Student: The target is the bacterial glycine cleavage system H protein: MSETKYLETHEWYIVDGESFTVGISDFAQGELGDIVYVTLPEIGQEFSKGDAIVEVEATKTVADAYAPMDCVITEVNSNLETAPELINNDPVGDGWMVKAEIKEMDDSGMTYQQYESFIS

The starting antibody Fv, numbered sequentially along each chain, is: VH: QVQLVQSGAEVKKPGASVKVSCKGSGYTFKKHHMHWVRQAPGQRLEWIGEIRPYSRTTKYNQKFKGRVTLTVDISASTAYMELSSLRSEDTAVYYCARADFFSPDALDIWGQGTLVTVSS VL: DVVMTQSPLSLPVTPGEPASISCRSSQSPLRSNRKPRVNWYLQKPGQSPQLLIYGTSNRASGVPDRFSGSGSGTDFTLKISRVEAEDVGVYYCMQRSDDTYTFGQGTKVEIK

Computed backbone of the complex, before any changes:
């Protein structure tokens, strides 16, 4: 597994071989507040870098999570359908949202230190 | 309160350049993408481009590529749009517009607009 | 590139009655398996545009609940359940596609 990377849109992602796992950062879930609903993509669905792949509904607002690179969805965290608060409670762990096969690698994401500087 | 305040109206001759400023206040400037949109008299809104202040990443409407430059001064919380080789068709009101923090496609705060008139 | 086509372009209304504005995207059929999203803006006379609806159906902060958005695929609708005099202005739909943002022609809503 590679180092965790971050996007300016507040996703974290981790590359593992030809795939990645993505979710929203601890900062983002705190800013959103209580998450009440998550709309996950379909397995096999294709996305380009920067496409919205997950919709997150919180009590204060609705936000999107975006694809860090061109990809095809291979897994979704179905636990989020019944327990969306996993994103609040464990955003980088049990709050993961999707896994995807990489179609075109992009490693321009921020390190944690760069992301921490961005949000401070 | 969150607001965007733009520089004043400009009158230019064909072939000149114009630089419009947009100062943000009431929010953390680097965290929000900034867009520029124009509206010629009696015409629809037309997207010019966006800049991500922290990374300085820019994207331009292809119609304007080569003539427009978007920049920011984070310490002054100010975005700039420079349009060169002006023609009479560039006469328009130019708006800056802030993207929402979690939905960067949504332009949630707009500047008051800057009239740029291009005439002989 | 994507073209956004609004209908009607002019909409005279009577206060208290409903109004409906359509927006159609020319988005490629090869990309139709994505959930395209449309934002709606209102530009009141003499004012800057203001966000009404984002992500097809979500009201922006402070927008009255008489405004609603819906749609799927290439067809999107903005509805005003009971038009008020303050609702006059030009309504624009907008879609992001492949790093490009495209506005519709606008629909001018005015009191008849």
């Amino acid at each position: 597994m590679s180092e965790t990377k971050y996007l300016e849109t507040h996703e974290w992602y981790i590359v593992d071989g030809e795939s990645f796992t993505v979710g929203i950062s601890d900062f983002a879930q705190g800013e959103l507040g209580d998450i009440v609903y998550v709309t996950l993509p379909e397995i096999g669905q294709e996305f380009s870098k920067g496409d919205a792949i997950v919709e997150v509904e919180a009590t204060k607002t609705v936000a999107d999570a975006y694809a860090p690179m061109d990809c095809v969805i291979t897994e979704v965290n179905s636990n989020l359908e019944t327990a969306p608060e996993l994103i609040n409670n464990d955003p980088v762990g049990d709050g993961w949202m999707v896994k995807a096969e990489i179609k075109e690698m992009d490693d321009s994401g921020m390190t944690y230190q760069q992301y921490e500087s961005f949000i401070s | 309160q969150v607001q965007l305040v733009q520089s004043g109206a400009e009158v230019k001759k064909p072939g000149a350049s114009v630089k419009v400023s947009c100062k943000g206040s009431g929010y953390t400037f680097k965290k929000h993408h900034m867009h520029w949109v124009r509206q010629a008299p009696g015409q629809r809104l037309e997207w010019i481009g966006e800049i991500r202040p922290y990374s300085r990443t820019t994207k331009y409407n292809q119609k304007f590529k080569g003539r427009v430059t978007l920049t920011v001064d984070i310490s002054a919380s100010t975005a700039y749009m420079e349009l060169s080789s002006l023609r009479s068709e560039d006469t328009a009101v130019y708006y800056c517009a802030r993207a929402d923090f979690f939905s960067p496609d949504a332009l949630d705060i707009w500047g008051q607009g800057t009239l740029v008139t291009v005439s002989s | 590139d994507v073209v956004m086509t609004q209908s009607p372009l002019s909409l005279p209304v009577t206060p208290g009655e409903p109004a409906s504005i359509s927006c159609r995207s020319s988005q490629s059929p090869l990309r139709s398996n994505r959930k395209p999203r449309v934002n709606w803006y209102l530009q009141k006379p003499g004012q800057s545009p203001q966000l009404l609806i984002y992500g097809t159906s979500n009201r922006a902060s402070g927008v009255p609940d008489r405004f609603s958005g819906s749609g799927s695929g290439t067809d999107f609708t903005l509805k005003i359940s009971r038009v008020e005099a303050e609702d006059v202005g030009v309504y624009y739909c907008m879609q992001r596609s492949d790093d490009t943002y495209t506005f519709g022609q606008g629909t001018k809503v005015e009191i008849k």

Tutor: Every structure and effect here comes from prediction, not measurement.

Student: Is complex formation favoured or disfavoured by changing heavy-chain arginine 52 to histidine and tyrosine 54 to leucine?

Tutor: Strongly disfavoured, in the prediction. Arg52 rests against target Glu8, while Tyr54 hydrogen-bonds to target Ser117 and lies against Phe118. The mutant cannot be placed reliably, so its contacts are unknown and neither replacement can be singled out.

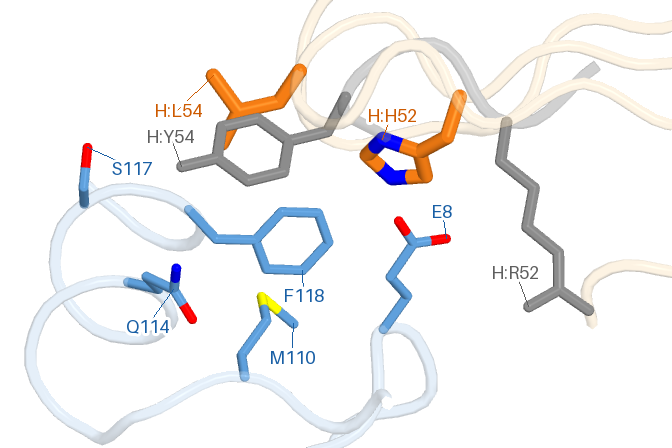
Heavy-chain arginine 52 to histidine and tyrosine 54 to leucine, with old side chains gray, new ones orange, and target residues including Glu8, Ser117 and Phe118 blue. These views use one predicted model apiece and draw its polar contacts as dashes; the description keeps to bonds found in a majority of the models.

Student: Does heavy-chain arginine 52 to tyrosine tighten or loosen the modelled complex?

Tutor: It loosens it greatly, leaving no dependable arrangement. A flexible, positive side chain probably suits the target's acidic Glu8 better than a bulky neutral ring.

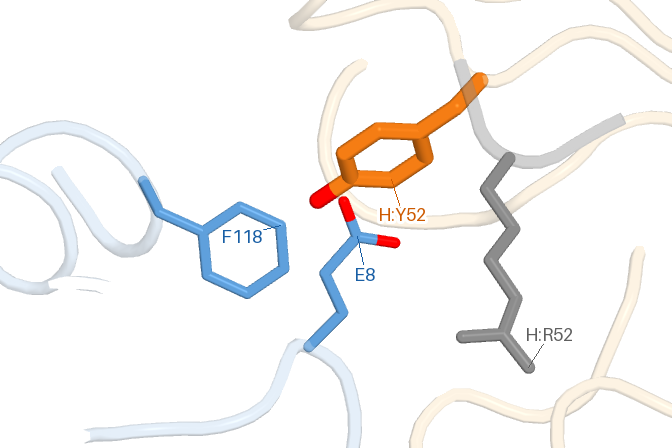
Heavy-chain arginine 52 to tyrosine, near target Glu8 and Phe118.

Student: Tell me whether heavy-chain tyrosine 54 to arginine affects binding.

Tutor: It seems to: predicted binding weakens sharply, and the mutant's placement is uncertain. A charged group may be a poor substitute for the ring beside target Ser117 and Phe118. The starting antibody remains the working design.

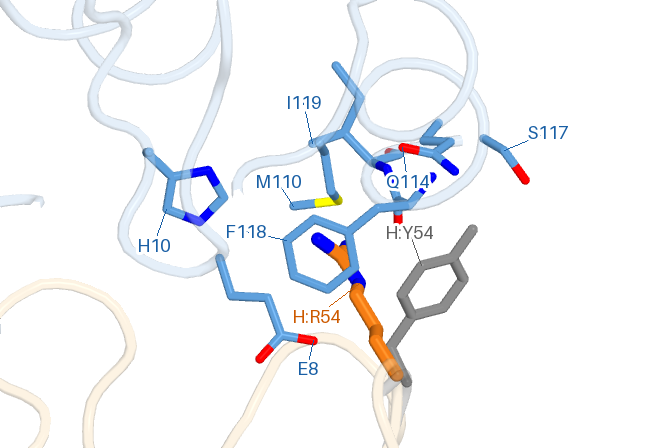
Heavy-chain tyrosine 54 to arginine, overlaid on the earlier design's pose near target Met110, Ser117 and Phe118.

Student: Do heavy-chain lysine 31 to arginine and tyrosine 54 to phenylalanine favour complex formation or disfavour it?

Tutor: They are predicted to favour it, and both enter the working design. Arg31, like the lysine, touches target Ile119 and hydrogen-bonds to its backbone. Phe54 gives up the hydroxyl's bond to target Ser117 but nestles against Met110, Ser117 and Phe118. Heavy-chain Arg52 also gains a salt bridge with target Glu8. Better nonpolar packing is a plausible reason, though the credit belongs to the pair.

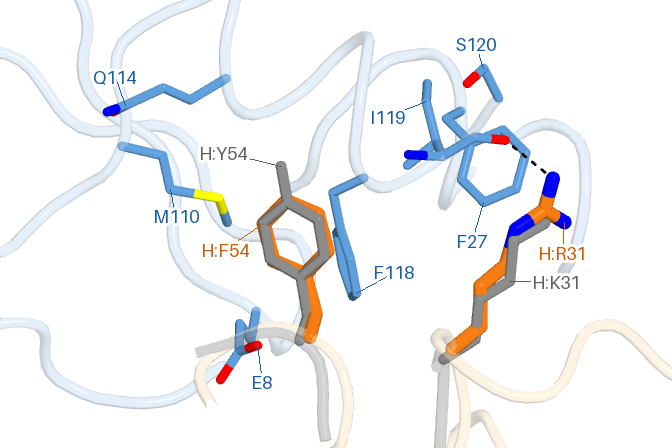
Heavy-chain lysine 31 to arginine and tyrosine 54 to phenylalanine, near target Met110, Phe118 and Ile119.

Student: Is the modelled complex tighter or looser with heavy-chain phenylalanine 101 to leucine and light-chain arginine 37 to lysine?

Tutor: Tighter, so both are kept. Leu101 still meets target Phe27 and Glu31 but leaves His10, which heavy-chain Phe102 now touches. Lys37 preserves the salt bridges to target Glu55 and Asp64, although light-chain Lys35 loses its own to Glu55. Heavy-chain Arg31 reaches target Phe27, and heavy-chain Lys30 gains a hydrogen bond to target Ser120. The benefit may come from these neighbours resettling.

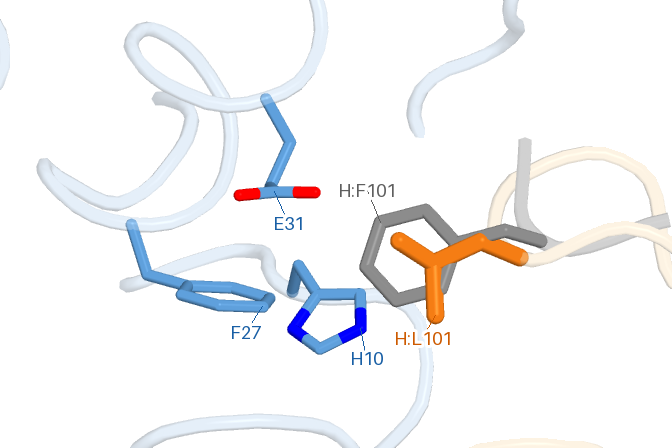
Heavy-chain phenylalanine 101 to leucine, near target His10, Phe27 and Glu31.

Student: Do heavy-chain arginine 52 to asparagine and phenylalanine 54 to lysine affect binding?

Tutor: They seem to: computed binding is far weaker, with no trustworthy structure to inspect. The pair removes both the charge that pairs with target Glu8 and the ring that covers target Met110 and Phe118, and either loss could matter.

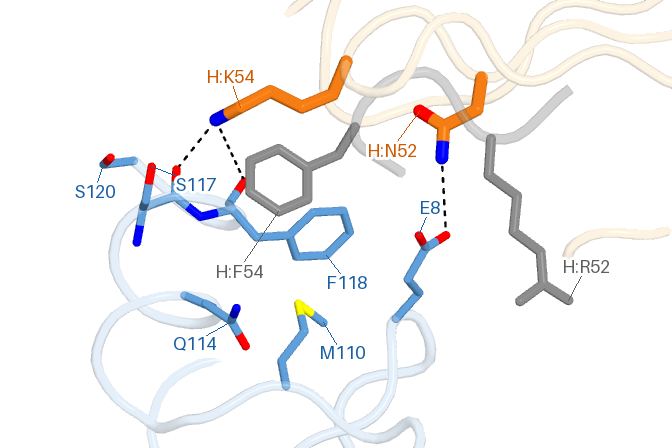
Heavy-chain arginine 52 to asparagine and phenylalanine 54 to lysine, near target Glu8, Met110 and Phe118.

Student: Is formation favoured or disfavoured by heavy-chain lysine 30 to glutamate with light-chain asparagine 58 to leucine?

Tutor: Heavily disfavoured in the model. Lys30 hydrogen-bonds to target Ser120 and the Ser117 backbone, while Asn58 leans on target Val62. The new contacts cannot be read reliably. Glutamate cannot donate lysine's hydrogen bonds, which may explain the drop, but the leucine could contribute too.

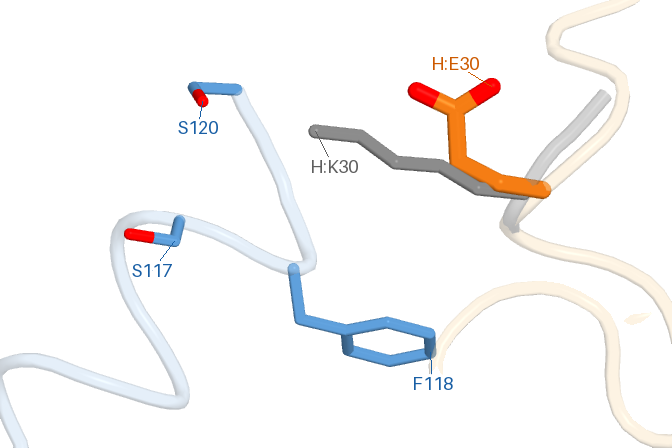
Heavy-chain lysine 30 to glutamate, near target Ser117, Phe118 and Ser120.

Student: Does light-chain arginine 31 to glycine tighten or loosen the complex?

Tutor: Neither; the modelled complex is about as tight as before. Neither residue makes a lasting target contact in this background, so there is apparently little to lose. The working design keeps arginine.

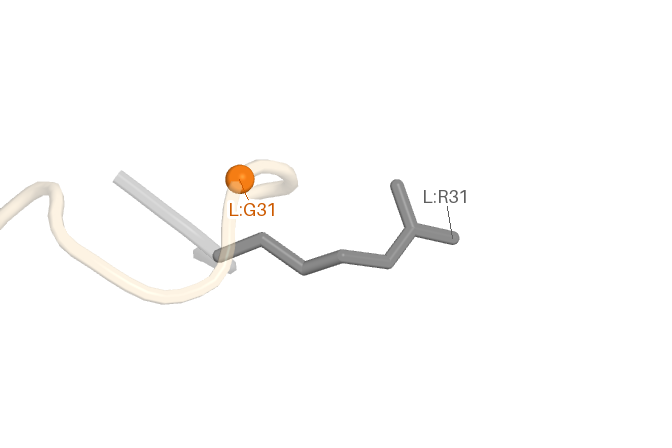
Light-chain arginine 31 to glycine, with no target residue close enough to draw.

Student: Tell me whether heavy-chain phenylalanine 54 to serine with light-chain asparagine 33 to serine affects binding.

Tutor: It seems to: predicted binding weakens. Ser33 keeps the contact with target Gln45, adding Phe47 and a hydrogen bond to the Glu46 backbone. But Ser54 retains only target Phe118, and heavy-chain Lys30, Arg52 and Leu101 lose, respectively, the hydrogen bond to target Ser120, the salt bridge to Glu8 and the contact with Glu31. Losing the ring probably outweighs any light-chain gain.

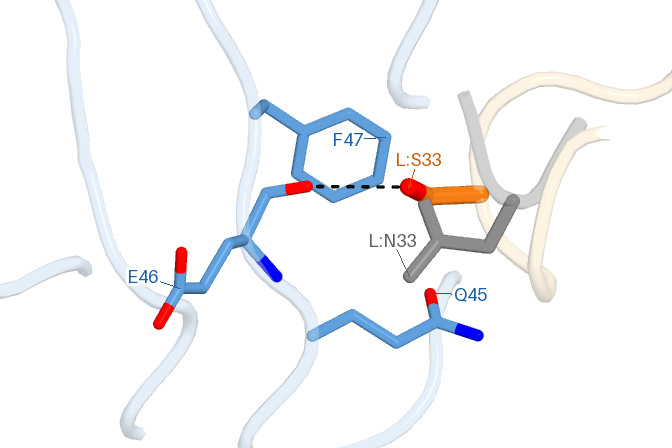
Light-chain asparagine 33 to serine, near target Gln45, Glu46 and Phe47.

Student: Does heavy-chain proline 104 to isoleucine favour or disfavour the complex?

Tutor: It is predicted to favour it strongly, and joins the working design. Proline only rests on target Tyr66. Isoleucine touches both Tyr66 and Thr9, and its backbone hydrogen-bonds to Tyr66. Unlike proline, it has a backbone NH to donate, and it may let the loop settle closer.

New hydrogen bonds also reach the target's backbone: from the heavy-chain Phe102 backbone to Asp64, from heavy-chain Lys30 to Phe118, and from light-chain Arg96 to Gly50. The Ser120 bond, Glu8 salt bridge and Glu31 contact lost in the previous mutant vanish here too, so they look dispensable.

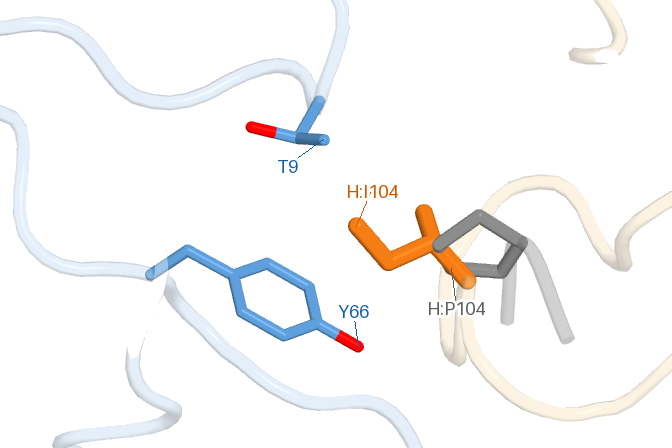
Heavy-chain proline 104 to isoleucine, near target Thr9 and Tyr66.

Student: In the model, do heavy-chain lysine 30 to isoleucine and light-chain arginine 96 to threonine tighten or loosen the complex?

Tutor: They loosen it greatly. Lys30 hydrogen-bonds to the target backbone at Ser117, Phe118 and Ser120, whereas isoleucine merely grazes Phe118. Thr96 loses arginine's bond to target Gly50, and heavy-chain Phe54 slips off target Ser117. Long hydrogen-bond donors seem useful, though their separate shares are unknown.

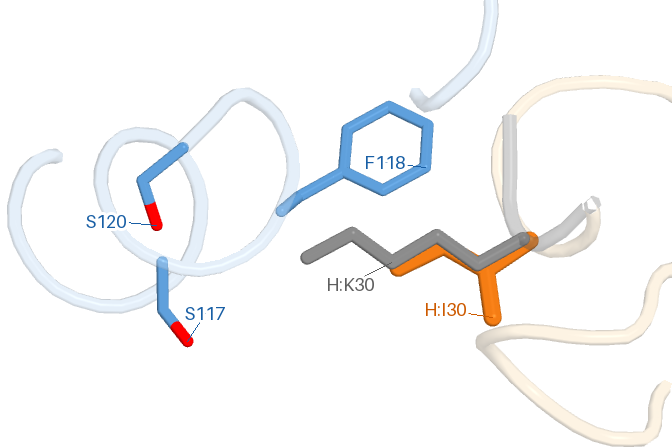
Heavy-chain lysine 30 to isoleucine, near target Ser117, Phe118 and Ser120.

Student: Does heavy-chain phenylalanine 54 to isoleucine affect binding?

Tutor: Apparently so: computed binding weakens. Isoleucine keeps target Phe118 but loses Met110 and Ser117, and heavy-chain Arg52 comes away from target Glu8. Being nonpolar seems insufficient; a flat ring probably spans this patch better than a branched chain.

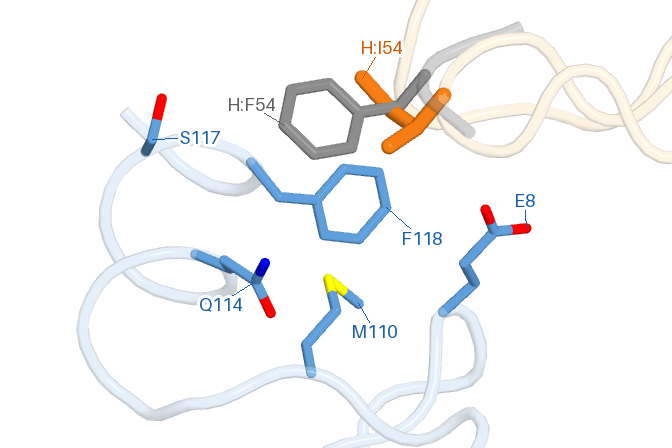
Heavy-chain phenylalanine 54 to isoleucine, near target Met110, Ser117 and Phe118.

Student: Is formation favoured or disfavoured by heavy-chain histidine 33 to phenylalanine?

Tutor: Favoured, by prediction, and the replacement is carried forward. Histidine only brushes target Glu8 and Thr9, while phenylalanine sits against both. Its somewhat larger, less polar ring likely fills the space better.

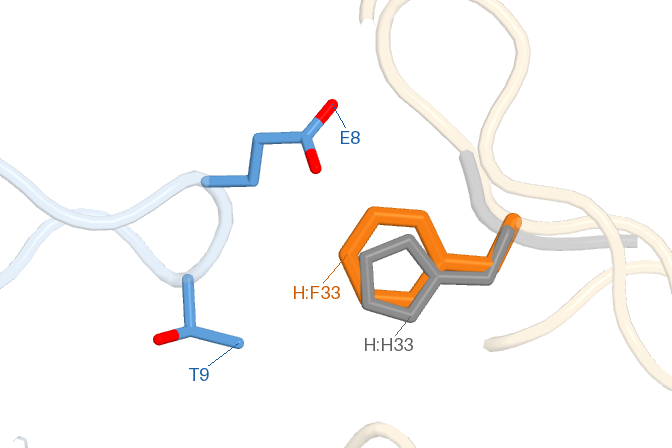
Heavy-chain histidine 33 to phenylalanine, near target Glu8 and Thr9.

Student: Does heavy-chain phenylalanine 54 to tryptophan tighten or loosen the complex?

Tutor: Neither; modelled binding is about the same, so phenylalanine stays. Tryptophan holds target Ser117 and Phe118 but not Met110. Heavy-chain Ser103 gains a hydrogen bond to the target's Val62 backbone, heavy-chain Asp105 nears the like-charged target Asp64, and light-chain Arg34 releases target Ser48 and Asp51. These shifts may balance, and the result fits a preference for aromatic rings here.

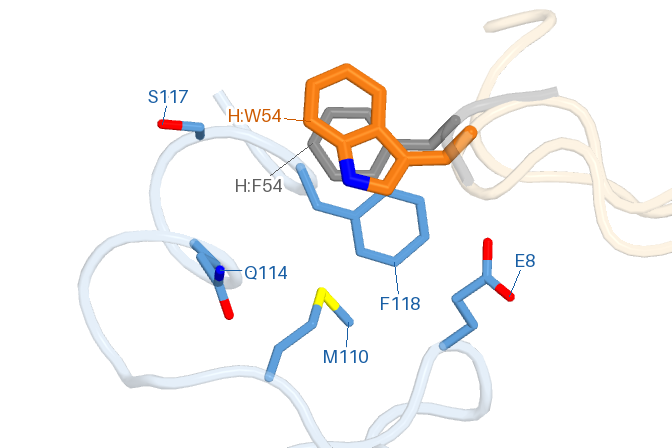
Heavy-chain phenylalanine 54 to tryptophan, near target Met110, Ser117 and Phe118.

Student: Tell me whether heavy-chain serine 103 to valine with light-chain arginine 34 to glutamine affects binding.

Tutor: It doesn't appear to in the prediction, and neither is adopted. Valine settles against target Ala63, where serine only skims the nearby surface. Gln34 loses arginine's hydrogen bond to target Ser48 and salt bridge with Asp51, just grazing Gln45 and Phe47. Light-chain Tyr54 loses its hydrogen bond to target Val62, and light-chain Asn58 its contact there. The contacts don't explain why these losses cost so little.

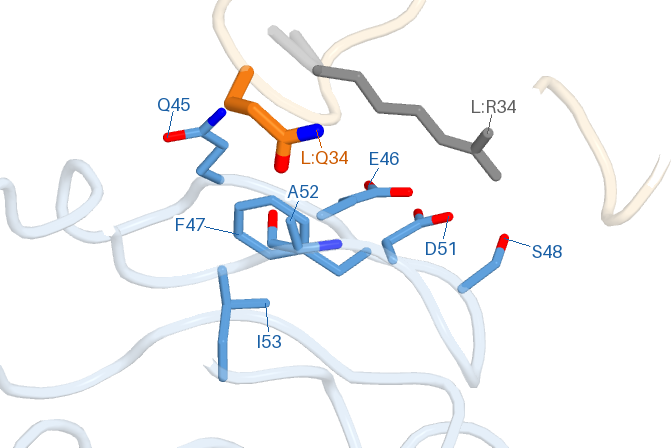
Light-chain arginine 34 to glutamine, near target Gln45, Phe47, Ser48 and Asp51.

Student: Which design comes out best overall?

Tutor: The one combining heavy-chain lysine 31 to arginine, histidine 33 to phenylalanine, tyrosine 54 to phenylalanine, phenylalanine 101 to leucine and proline 104 to isoleucine with light-chain arginine 37 to lysine. Its interface is confidently modelled, and its predicted binding is far better than the starting antibody's.

Its sequence is: VH: QVQLVQSGAEVKKPGASVKVSCKGSGYTFKRHFMHWVRQAPGQRLEWIGEIRPFSRTTKYNQKFKGRVTLTVDISASTAYMELSSLRSEDTAVYYCARADLFSIDALDIWGQGTLVTVSS VL: DVVMTQSPLSLPVTPGEPASISCRSSQSPLRSNRKPKVNWYLQKPGQSPQLLIYGTSNRASGVPDRFSGSGSGTDFTLKISRVEAEDVGVYYCMQRSDDTYTFGQGTKVEIK

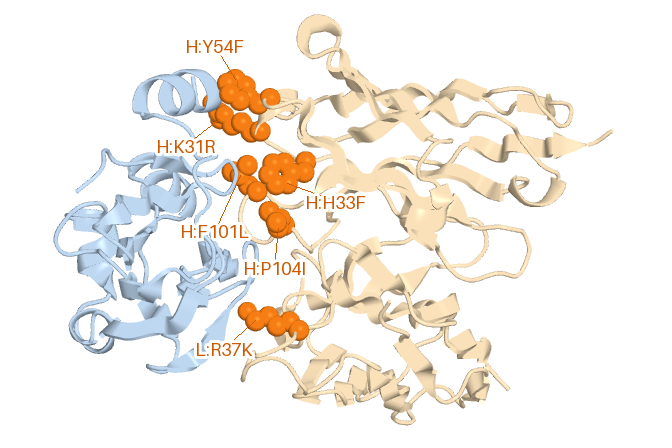
The whole final complex, with the target pale blue, the binder pale orange and side chains that differ from the start as orange spheres.

Student: What does this target want from a binder?

Tutor: The predictions favour an aromatic ring at heavy-chain 54 against target Ser117 and Phe118, with long, positive donors at heavy-chain 30 and 31 reaching the target's C-terminal backbone. Around target Glu8, Thr9 and Tyr66, they favour heavy-chain Arg52, Phe33 and Ile104, each supported by a single replacement.

Heavy-chain Phe102 sits among target His10, Ala28 and Leu32, light-chain Lys37 pairs with target Glu55 and Asp64, and light-chain Arg96 bonds to target Gly50, though no mutant isolates their roles. Light-chain 31, and perhaps 34, look more tolerant.

The predictions argue against a small, branched or charged residue at heavy-chain 54, giving up arginine at heavy-chain 52, or proline at heavy-chain 104. On the less direct evidence of paired replacements, they also discourage an acidic or nonpolar residue at heavy-chain 30.